The surface this nanobody covers on quinol monooxygenase YgiN, from Cytophagales, is a place where helices meet beta strands, with a hydrophobic patch bordered by polar and charged side chains. Every structure and outcome here is computed, and none has been measured in a lab.

The target sequence: MKTVKVTYKVSSNFAVQNMDNIKAFIEDIKKMNDPAIRYVSYLGSDKQTFTHIASFENDEAQKRFLSLPSFKSFQVKRDESGLEIGQDIDELSLVAATYKLFD

The starting nanobody: QVQLVESGGGLVQAGGSLRLSCAASGRTSSTKGMGWFRQAQGKEREFVATITLRDGNTYYTNSVKGRFTISRDDATNTVYLQMNSLKPEDTAIYYCAASKIRDLWLLSMDDEYQYWGQGTQVTVSS

Modelled complex:
Amino acid sequence: MKTVKVTYKVSSNFAVQNMDNIKAFIEDIKKMNDPAIRYVSYLGSDKQTFTHIASFENDEAQKRFLSLPSFKSFQVKRDESGLEIGQDIDELSLVAATYKLFD
Amino acid sequence: QVQLVESGGGLVQAGGSLRLSCAASGRTSSTKGMGWFRQAQGKEREFVATITLRDGNTYYTNSVKGRFTISRDDATNTVYLQMNSLKPEDTAIYYCAASKIRDLWLLSMDDEYQYWGQGTQVTVSS
């Protein structure tokens, strides 16, 4: 199991478009119906900072997710928008949870 | 075609430091990311660190973050891995790799790299 936290800050004029782009690739994750992928995206109180938390049961699930065209499109559009604060990627270790991430 | 040559490996005591170098040659203009992977005896190859060559953005596996630093020298087409506070668990063959993509997250996956070096041994004694 691998958990990744991604944090970045977009310009204020891109925030709405970024949310729409996120919703698009989240719909594609839902259509995959893959029990080995967990993904959530949060918008900070500044309305510009996004935090994504993604968990994968194995490397193959992560590879399937990273290959999604809508996710790749999201990354290109976000990076071309001119980030105010660049992408920070941190690999997390699970300490505890009140629910099962994977069966 | 891109050729990668690692150097700088060796034997070091725990707590010590090493700097690995990876010199790239050939058709390097299409290369957008470079990274380091390692393989301990009897284990699968694992991601260590990556850098995007245009932007200089970096990503590290959790076990090396704060101890290892990846950097680049565009003038010499060379990427470095500065390894500080070395532990016996860091003992492995270290491989340099180069990729045509610059997506920082994808660059943590070994199958996103098209070119690989021969590897250099790092041994950390207790």
């Amino acid at each position: 199991m691998k958990t990744v936290k991604v944090t970045y800050k977009v310009s204020s004029n891109f925030a709405v478009q970024n949310m729409d782009n996120i919703k698009a690739f989240i719909e594609d994750i839902k259509k995959m119906n893959d029990p080995a992928i967990r993904y959530v995206s949060y918008l900070g109180s500044d309305k510009q900072t996004f935090t994504h938390i993604a968990s994968f049961e194995n490397d193959e699930a992560q590879k399937r997710f990273l290959s999604l065209p809508s996710f790749k499109s999201f990354q290109v559009k976000r990076d071309e928008s001119g980030l105010e604060i660049g992408q920070d990627i941190d690999e997390l270790s699970l300490v505890a949870a009140t629910y099962k991430l994977f069966d | 075609q891109v050729q990668l040559v690692e150097s700088g490996g060796g034997l070091v005591q725990a707590g010590g430091s090493l700097r690995l170098s990876c010199a790239a040659s050939g058709r390097t203009s299409s290369t957008k990311g470079m990274g380091w992977f390692r393989q301990a005896q009897g284990k699968e190859r694992e991601f260590v660190a990556t850098i995007t060559l245009r932007d200089g953005n970096t990503y590290y596996t959790n076990s090396v973050k704060g101890r290892f630093t990846i950097s680049r020298d565009d003038a010499t087409n060379t990427v470095y891995l500065q390894m500080n506070s070395l532990k016996p668990e860091d003992t492995a063959i270290y491989y340099c790799a180069a990729s045509k993509i610059r997506d920082l997250w994808l660059l943590s996956m070994d199958d996103e790299y098209q070119y690989w070096g021969q590897g250099t041994q790092v041994t950390v004694s207790s």

Numbering runs sequentially along each chain, without an antibody numbering scheme. At the outset, the binder's CDR3 loop lies against the target's helices and hydrophobic patch, while CDR2 and nearby framework residues meet the strand from target Ile89 to Glu91. Each candidate is built on the incumbent, the best design so far, and compared with it.

## Candidate 1: position 31

Q: True or false: isoleucine in place of Thr31 would cost the binder some predicted binding.

A: False; it gains predicted binding, and Ile31 is carried forward. Neither residue at this CDR1 position makes steady contact with the target, so the contacts don't explain the gain.

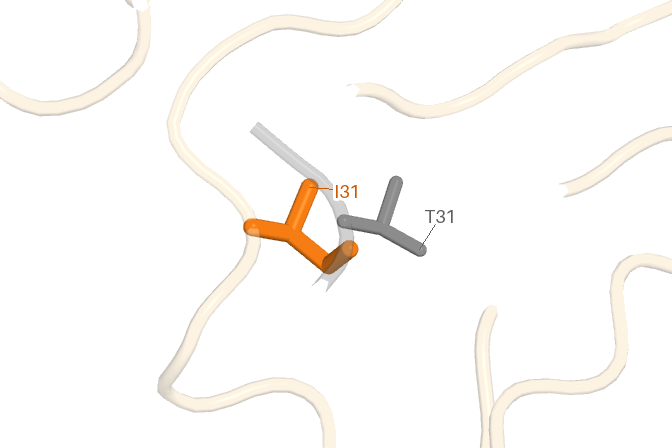
Isoleucine (orange) in place of Thr31 (gray), with no target residue, blue in these close-ups, near enough to draw. Throughout, dashed lines are the polar contacts of just the one model drawn; the text counts only contacts that most of the models share.

## Candidate 2: position 112

Q: What's the predicted binding outcome of tryptophan in place of Glu112?

A: A large reduction, so the incumbent stays. Glu112, in CDR3, forms a salt bridge with target Lys72, whereas the candidate cannot be placed on the target with confidence. Losing that charge pair may contribute, as may tryptophan's bulk.

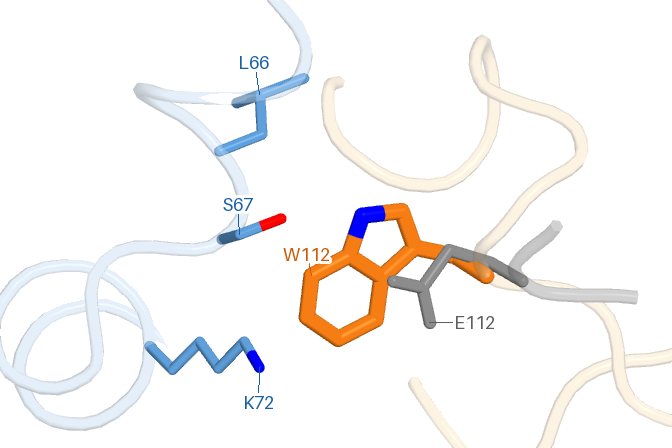
Tryptophan in place of Glu112, with target Leu66, Ser67 and Lys72.

## Candidate 3: position 105

Q: Is predicted binding lost with leucine in place of Trp105?

A: Yes, it declines sharply, and the edit is dropped. In CDR3, Trp105 nestles among target Val4, Val6, Tyr39, Ala54, Phe56, Phe65, Leu66, Phe71 and Ile89. With leucine, no reliable binding arrangement emerges. Leucine is hydrophobic too, but probably too small to fill a pocket that accommodates tryptophan's broad double ring.

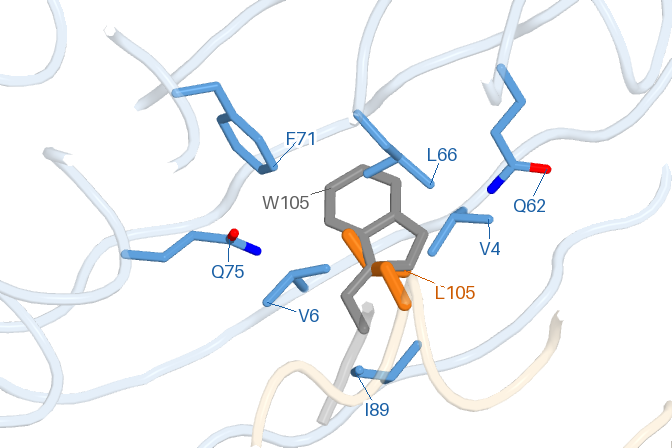
Leucine in place of Trp105, with target residues including Val4, Val6, Leu66, Phe71 and Ile89.

## Candidate 4: positions 57, 100, 106 and 109

Q: Should I expect a binding boost from serine in place of Asn57, arginine in place of Lys100, isoleucine in place of Leu106 and alanine in place of Met109?

A: No, expect a steep decline; the incumbent holds. Asn57, in CDR2, only grazes target Gly86, and Lys100, in CDR3, has no steady partner. Further along CDR3, Leu106 rests against target Leu66 and Lys72, and Met109 against Lys63 and Leu66. The candidate's placement is uncertain. Disturbed packing around Leu66 is a plausible cause, though no edit is isolated.

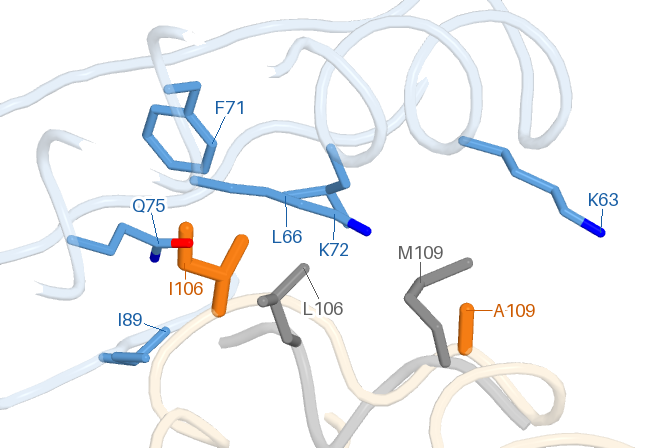
Isoleucine in place of Leu106 and alanine in place of Met109, laid onto the incumbent's pose near target Lys63, Leu66 and Lys72.

## Candidate 5: positions 57, 59, 104 and 111

Q: True or false: histidine in place of Asn57, tryptophan in place of Tyr59, arginine in place of Leu104 and serine in place of Asp111 would cost predicted binding.

A: False; predicted binding is retained, but without a gain the incumbent stays. The binder shifts on the target. In CDR2, Trp59 lies against target Lys2, Val4 and Glu91, where tyrosine meets Ile89. In CDR3, Arg104 trades leucine's packing on target Gln87 and Ile89 for a hydrogen bond to the Ile89 backbone. His57 and Ser111 have no steady partners.

New hydrogen bonds reach target Met1, Lys2 and Asp59, while binder Lys65 loses its salt bridge to Asp90 and binder Asp103 its hydrogen bond to Gln75. The gains and losses seem to cancel.

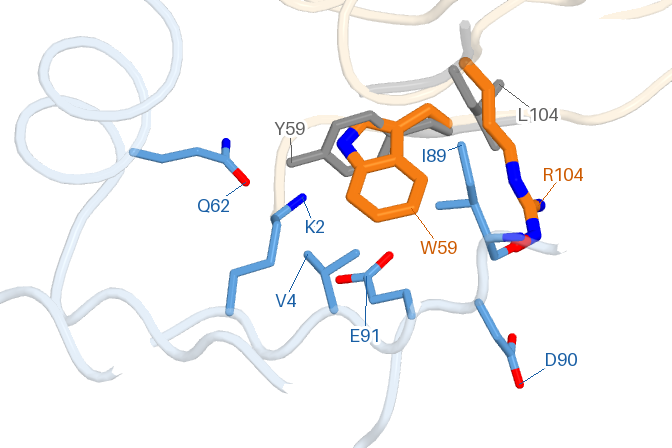
Tryptophan in place of Tyr59 and arginine in place of Leu104, with the old binder laid onto the new pose near target Lys2, Val4, Ile89 and Glu91.

## Candidate 6: position 109

Q: What's the predicted binding outcome of glutamine in place of Met109?

A: An improvement, and Gln109 joins the incumbent. Methionine leans on target Lys63 and Leu66; glutamine keeps the Leu66 contact and hydrogen-bonds to Lys63. Similar length with a polar tip appears to suit this border between a hydrophobic residue and a charged one.

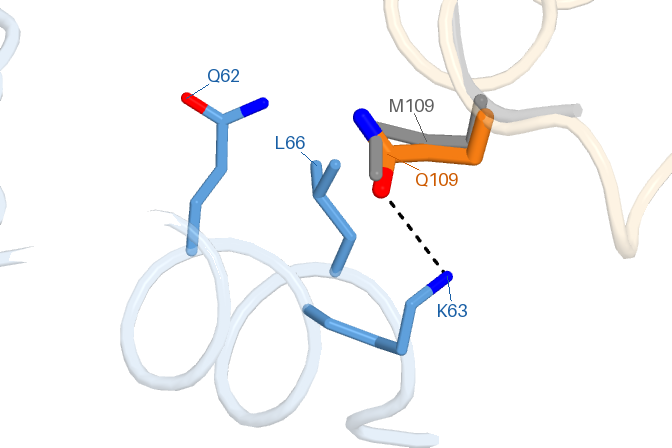
Glutamine in place of Met109, with target Gln62, Lys63 and Leu66.

## Candidate 7: position 104

Q: Is predicted binding lost with tryptophan in place of Leu104?

A: Yes, it falls a long way, and leucine stays. Leu104 sits against target Ile89, while the tryptophan version finds no dependable fit. Flexible arginine was tolerated here amid other edits and a shifted pose, so the trouble may be the wide, rigid ring.

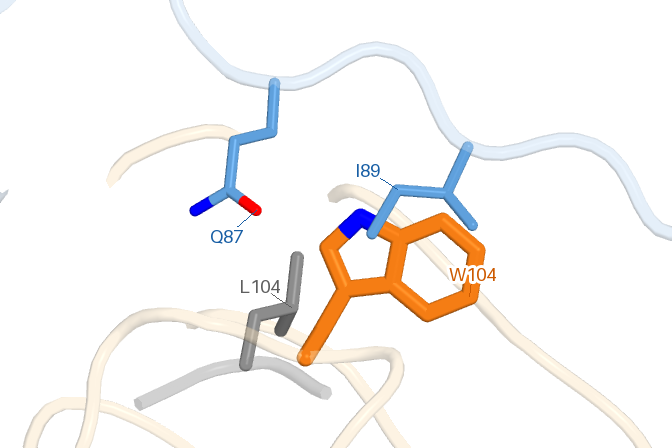
Tryptophan in place of Leu104, with target Gln87 and Ile89.

## Candidate 8: position 111

Q: Should I expect histidine in place of Asp111 to boost binding?

A: No, expect no real change, in binding or in the incumbent. Aspartate at this CDR3 position forms a salt bridge with target Lys63, and histidine simply rests against that lysine. Either the packing compensates or the charge pair contributes little.

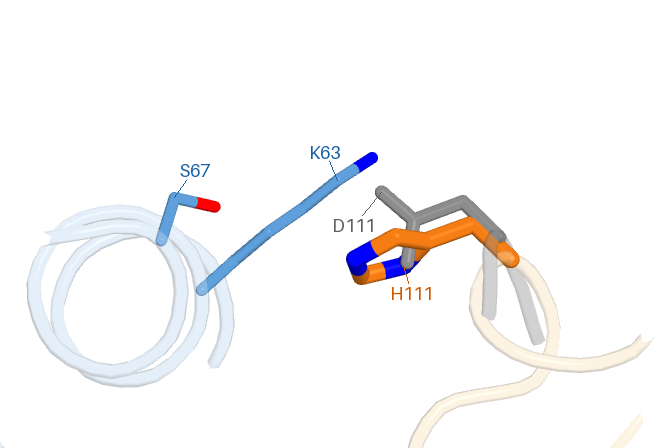
Histidine in place of Asp111, with target Lys63 and Ser67.

## Candidate 9: position 111

Q: True or false: asparagine in place of Asp111 would cost some predicted binding.

A: False; predicted binding holds about level, and Asp111 stays. Asparagine has nearly aspartate's shape without the charge, and makes no steady target contact. With nothing replacing it, the salt bridge to target Lys63 looks dispensable.

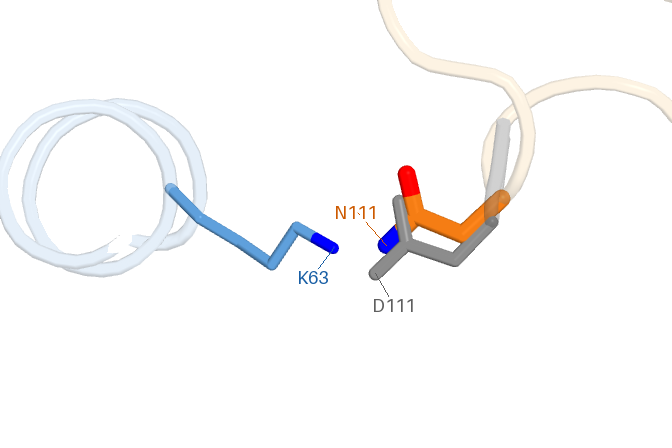
Asparagine in place of Asp111, with target Lys63.

## Candidate 10: position 59

Q: What's the predicted binding outcome of tryptophan in place of Tyr59 on its own?

A: An improvement, so Trp59 is carried forward. Both rings lie against target Ile89. Elsewhere, the backbone of binder Leu104 gains a hydrogen bond to target Gln87, and binder Leu106 now touches Gln75. The larger ring may cover the strand better and help CDR3 settle.

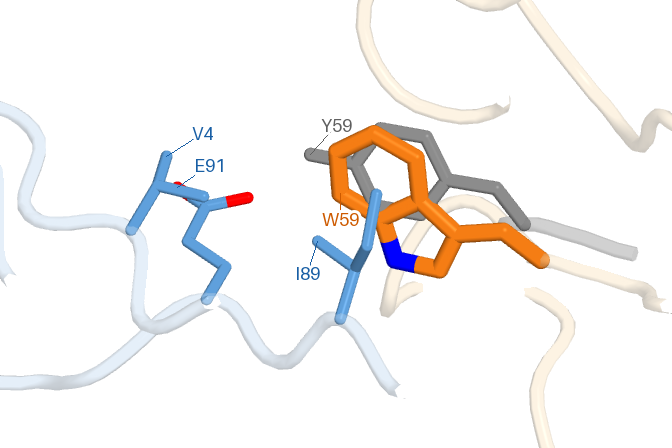
Tryptophan in place of Tyr59, with target Val4, Ile89 and Glu91.

## Candidate 11: position 109

Q: Is predicted binding lost with arginine in place of Gln109?

A: Yes, it declines heavily, and glutamine stays. Arginine gives up the contacts with target Lys63 and Leu66 for a salt bridge to target Asp59. Binder Asp103 loses its hold on target Gln75 and Arg78, and although new polar contacts form elsewhere, binder Asp55 ends up near the like-charged target Asp79. A positive side chain may be unwelcome beside Lys63, rearranging the interface.

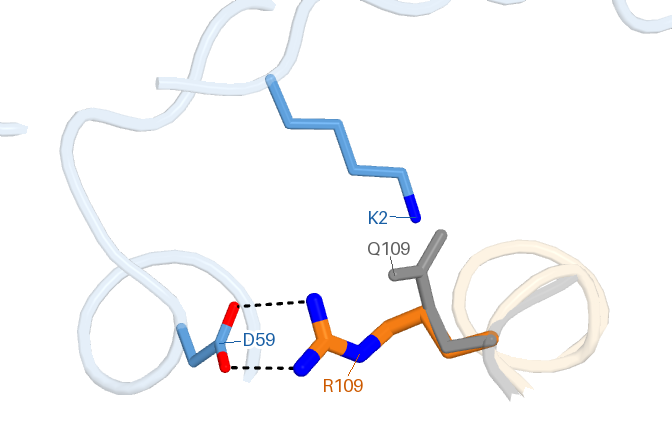
Arginine in place of Gln109, with the old binder laid onto the new pose near target Lys2 and Asp59.

## Candidate 12: positions 57, 102, 106 and 112

Q: Should I expect a binding boost from serine in place of Asn57, phenylalanine in place of Arg102, asparagine in place of Leu106 and glutamine in place of Glu112?

A: No, expect a large decline; none is kept. In the incumbent, Asn57 brushes target Gly86 and Gln87, CDR3's Arg102 hydrogen-bonds to the Asp79 backbone, Leu106 lies against Leu66, Lys72 and Gln75, and Glu112 pairs with Lys72. No convincing complex emerges for the candidate. Polar asparagine beside target Leu66 is one suspect, but the blame cannot be assigned.

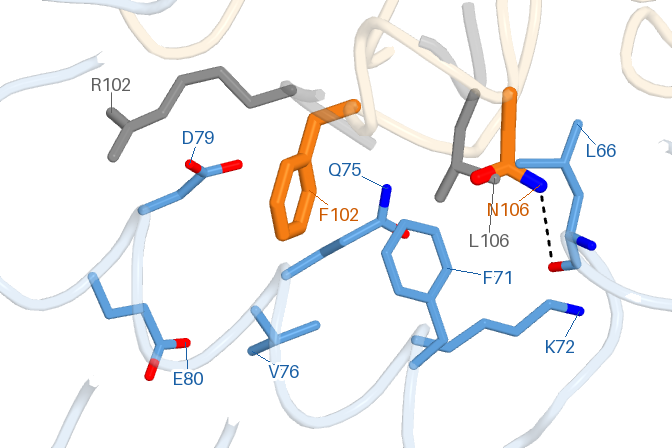
Asparagine in place of Leu106 and phenylalanine in place of Arg102, with target residues including Leu66, Lys72, Gln75 and Asp79.

## Candidate 13: position 101

Q: True or false: glutamate in place of Ile101 would cost some predicted binding.

A: False; predicted binding rises, and Glu101 enters the incumbent. Neither residue at this CDR3 position touches the target steadily, and the backbone hydrogen bond from binder Leu104 to target Gln87 disappears. The contacts leave this gain unexplained.

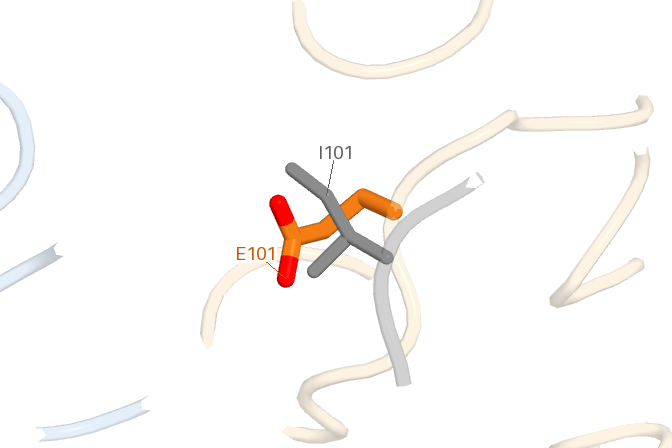
Glutamate in place of Ile101, with no target residue near enough to draw.

## Candidate 14: positions 59, 102, 103 and 111

Q: What's the predicted binding outcome of leucine in place of Trp59, tyrosine in place of Arg102, asparagine in place of Asp103 and glutamate in place of Asp111?

A: A large reduction, leaving the incumbent unchanged. Leu59 still touches target Ile89 but lacks the hydrogen bond that Trp59 now makes to its backbone. Tyr102 rests on target Asp79, which arginine only skims. Asn103 keeps target Gln75 and removes a like-charge encounter with Asp79, but loses the Arg78 salt bridge and Gln87 hydrogen bond. Glu111 touches target Lys63 without a salt bridge.

Binder Trp105 also loses contact with target Ala54 and its hydrogen bond to Gln62. Several small losses may be adding up.

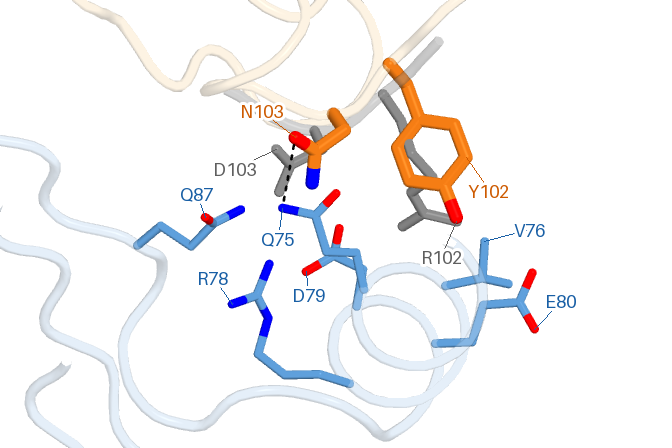
Asparagine in place of Asp103 and tyrosine in place of Arg102, with target residues including Gln75, Arg78, Asp79 and Gln87.

## Candidate 15: position 104

Q: Is predicted binding lost with tyrosine in place of Leu104?

A: Yes, it drops steeply, and the edit is discarded. Leucine fits against target Gln87 and Ile89, while tyrosine leaves the binder without a well-defined position. Together with the tryptophan result, this suggests that aromatic rings fit poorly here.

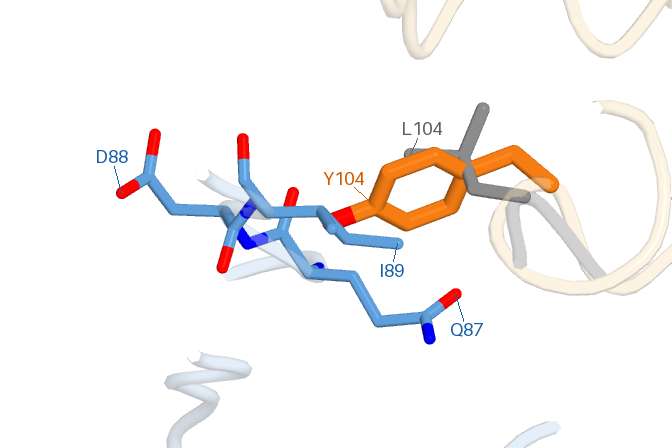
Tyrosine in place of Leu104, laid onto the incumbent's pose near target Gln87, Asp88 and Ile89.

## Candidate 16: positions 103, 106, 111 and 112

Q: Should I expect a binding boost from serine in place of Asp103, aspartate in place of Leu106, glutamate in place of Asp111 and aspartate in place of Glu112?

A: No, expect a major decline; the incumbent stands. Asp103 links target Gln75, Arg78 and Gln87, Leu106 covers Leu66 and Lys72, and Asp111 and Glu112 pair with Lys63 and Lys72 respectively. The candidate has no trustworthy placement. Shortening residue 103 and putting a charge against Leu66 could both hurt, but their effects cannot be separated.

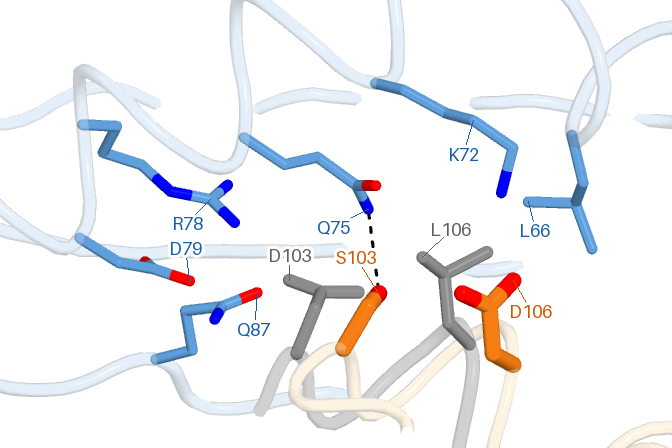
Serine in place of Asp103 and aspartate in place of Leu106, with target residues including Leu66, Gln75, Arg78 and Gln87.

## Candidate 17: position 59

Q: True or false: valine in place of Trp59 would cost some predicted binding.

A: True, much predicted binding is lost, and tryptophan stays. Valine touches target Ile89, but its side chain cannot hydrogen-bond to that residue's backbone. Binder Trp105 again loses its bond to target Gln62. Position 59 seems to benefit from a large ring with a hydrogen-bond donor.

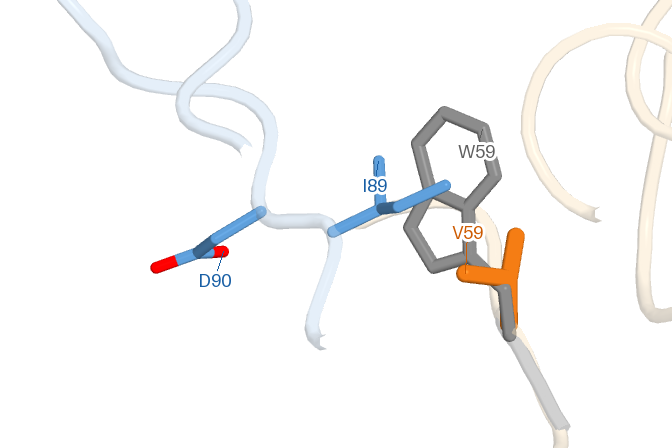
Valine in place of Trp59, with target Ile89 and Asp90.

## Candidate 18: position 52

Q: What's the predicted binding outcome of serine in place of Thr52?

A: No meaningful shift, so the incumbent remains. The edit removes a methyl group from a CDR2 position with no steady target contact before or after. Binder Asp110 gains a salt bridge to target Lys63, with no evident benefit.

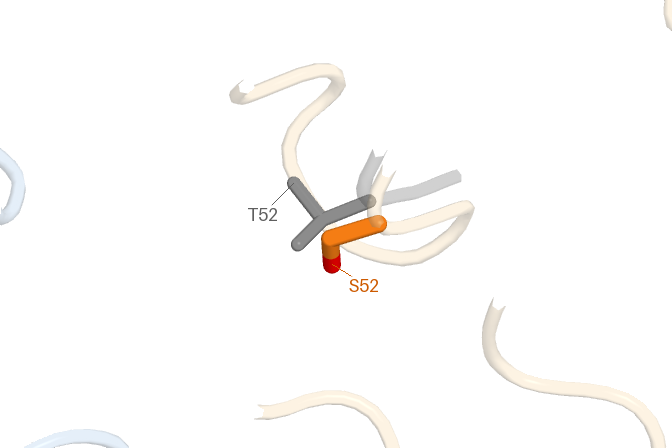
Serine in place of Thr52, with no target residue near enough to draw.

## Candidate 19: positions 52, 102, 112 and 114

Q: Is predicted binding lost with serine in place of Thr52, tyrosine in place of Arg102, tyrosine in place of Glu112 and aspartate in place of Gln114?

A: No, it's predicted to rise, and all these edits are kept. Where arginine only skims target Asp79 and Glu80, Tyr102 rests on Asp79 and hydrogen-bonds to it. Tyr112 exchanges the salt bridge with target Lys72 for a hydrogen bond to the Leu66 backbone, and binder Glu101 takes over Lys72. Binder Trp105 gains contact with target Ile89, while Leu104 loses Gln87. Positions 52 and 114, the latter in CDR3, have no steady contact either way.

Tyrosine's hydroxyl and the handover of Lys72 may explain why position 112 accepts this ring when it rejected tryptophan. Still, no edit earns sole credit: Ser52 alone was neutral, and Tyr102 also appeared in a much poorer combination.

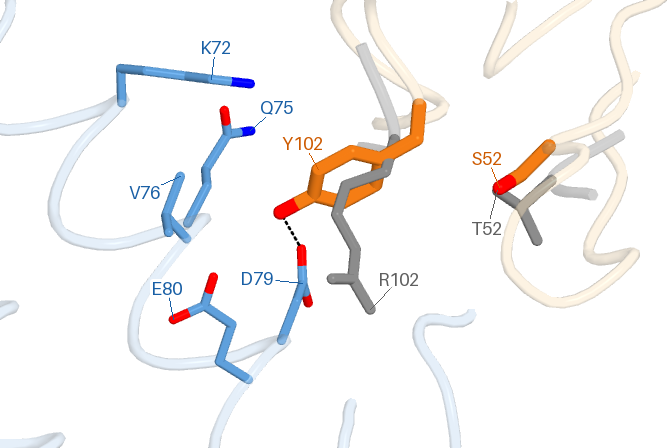
Tyrosine in place of Arg102 and serine in place of Thr52, with target residues including Gln75, Asp79 and Glu80.

## What this target wants

Candidate 19 is the best design overall, with a confidently modelled interface and far better predicted binding than the start. It carries Ile31, Ser52, Trp59, Glu101, Tyr102, Gln109, Tyr112 and Asp114.

The final nanobody: QVQLVESGGGLVQAGGSLRLSCAASGRTSSIKGMGWFRQAQGKEREFVATISLRDGNTWYTNSVKGRFTISRDDATNTVYLQMNSLKPEDTAIYYCAASKEYDLWLLSQDDYYDYWGQGTQVTVSS

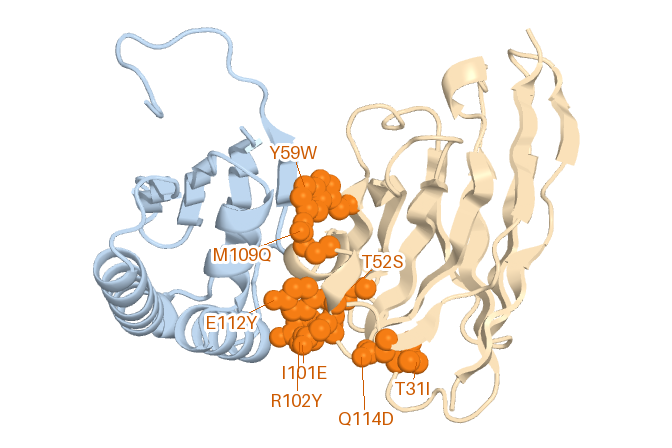
The final complex, with the target pale blue, the binder pale orange and side chains that differ from the start as orange spheres.

The predictions favor a hydrophobic center built on binder Trp105, which fills the pocket between the target's helices and strands. Beside it, they favor leucine at 104 against target Ile89, tryptophan at 59 along the same strand, and uncharged glutamine at 109 against target Leu66. Leu106 also looks worth keeping, though it was only ever changed alongside other residues.

Around that center, the favored design uses polar partners: Asp103 for target Gln75, Arg78 and Gln87, Glu101 for Lys72, Tyr102 for Asp79 and Tyr112 for the Leu66 backbone. Support for these pairings comes from combined edits and modelled contacts. Position 111 is more forgiving, accepting histidine or asparagine with little predicted change.

The predictions argue against smaller aliphatic side chains at 59 or 105, aromatic rings at 104, arginine at 109 and tryptophan at 112.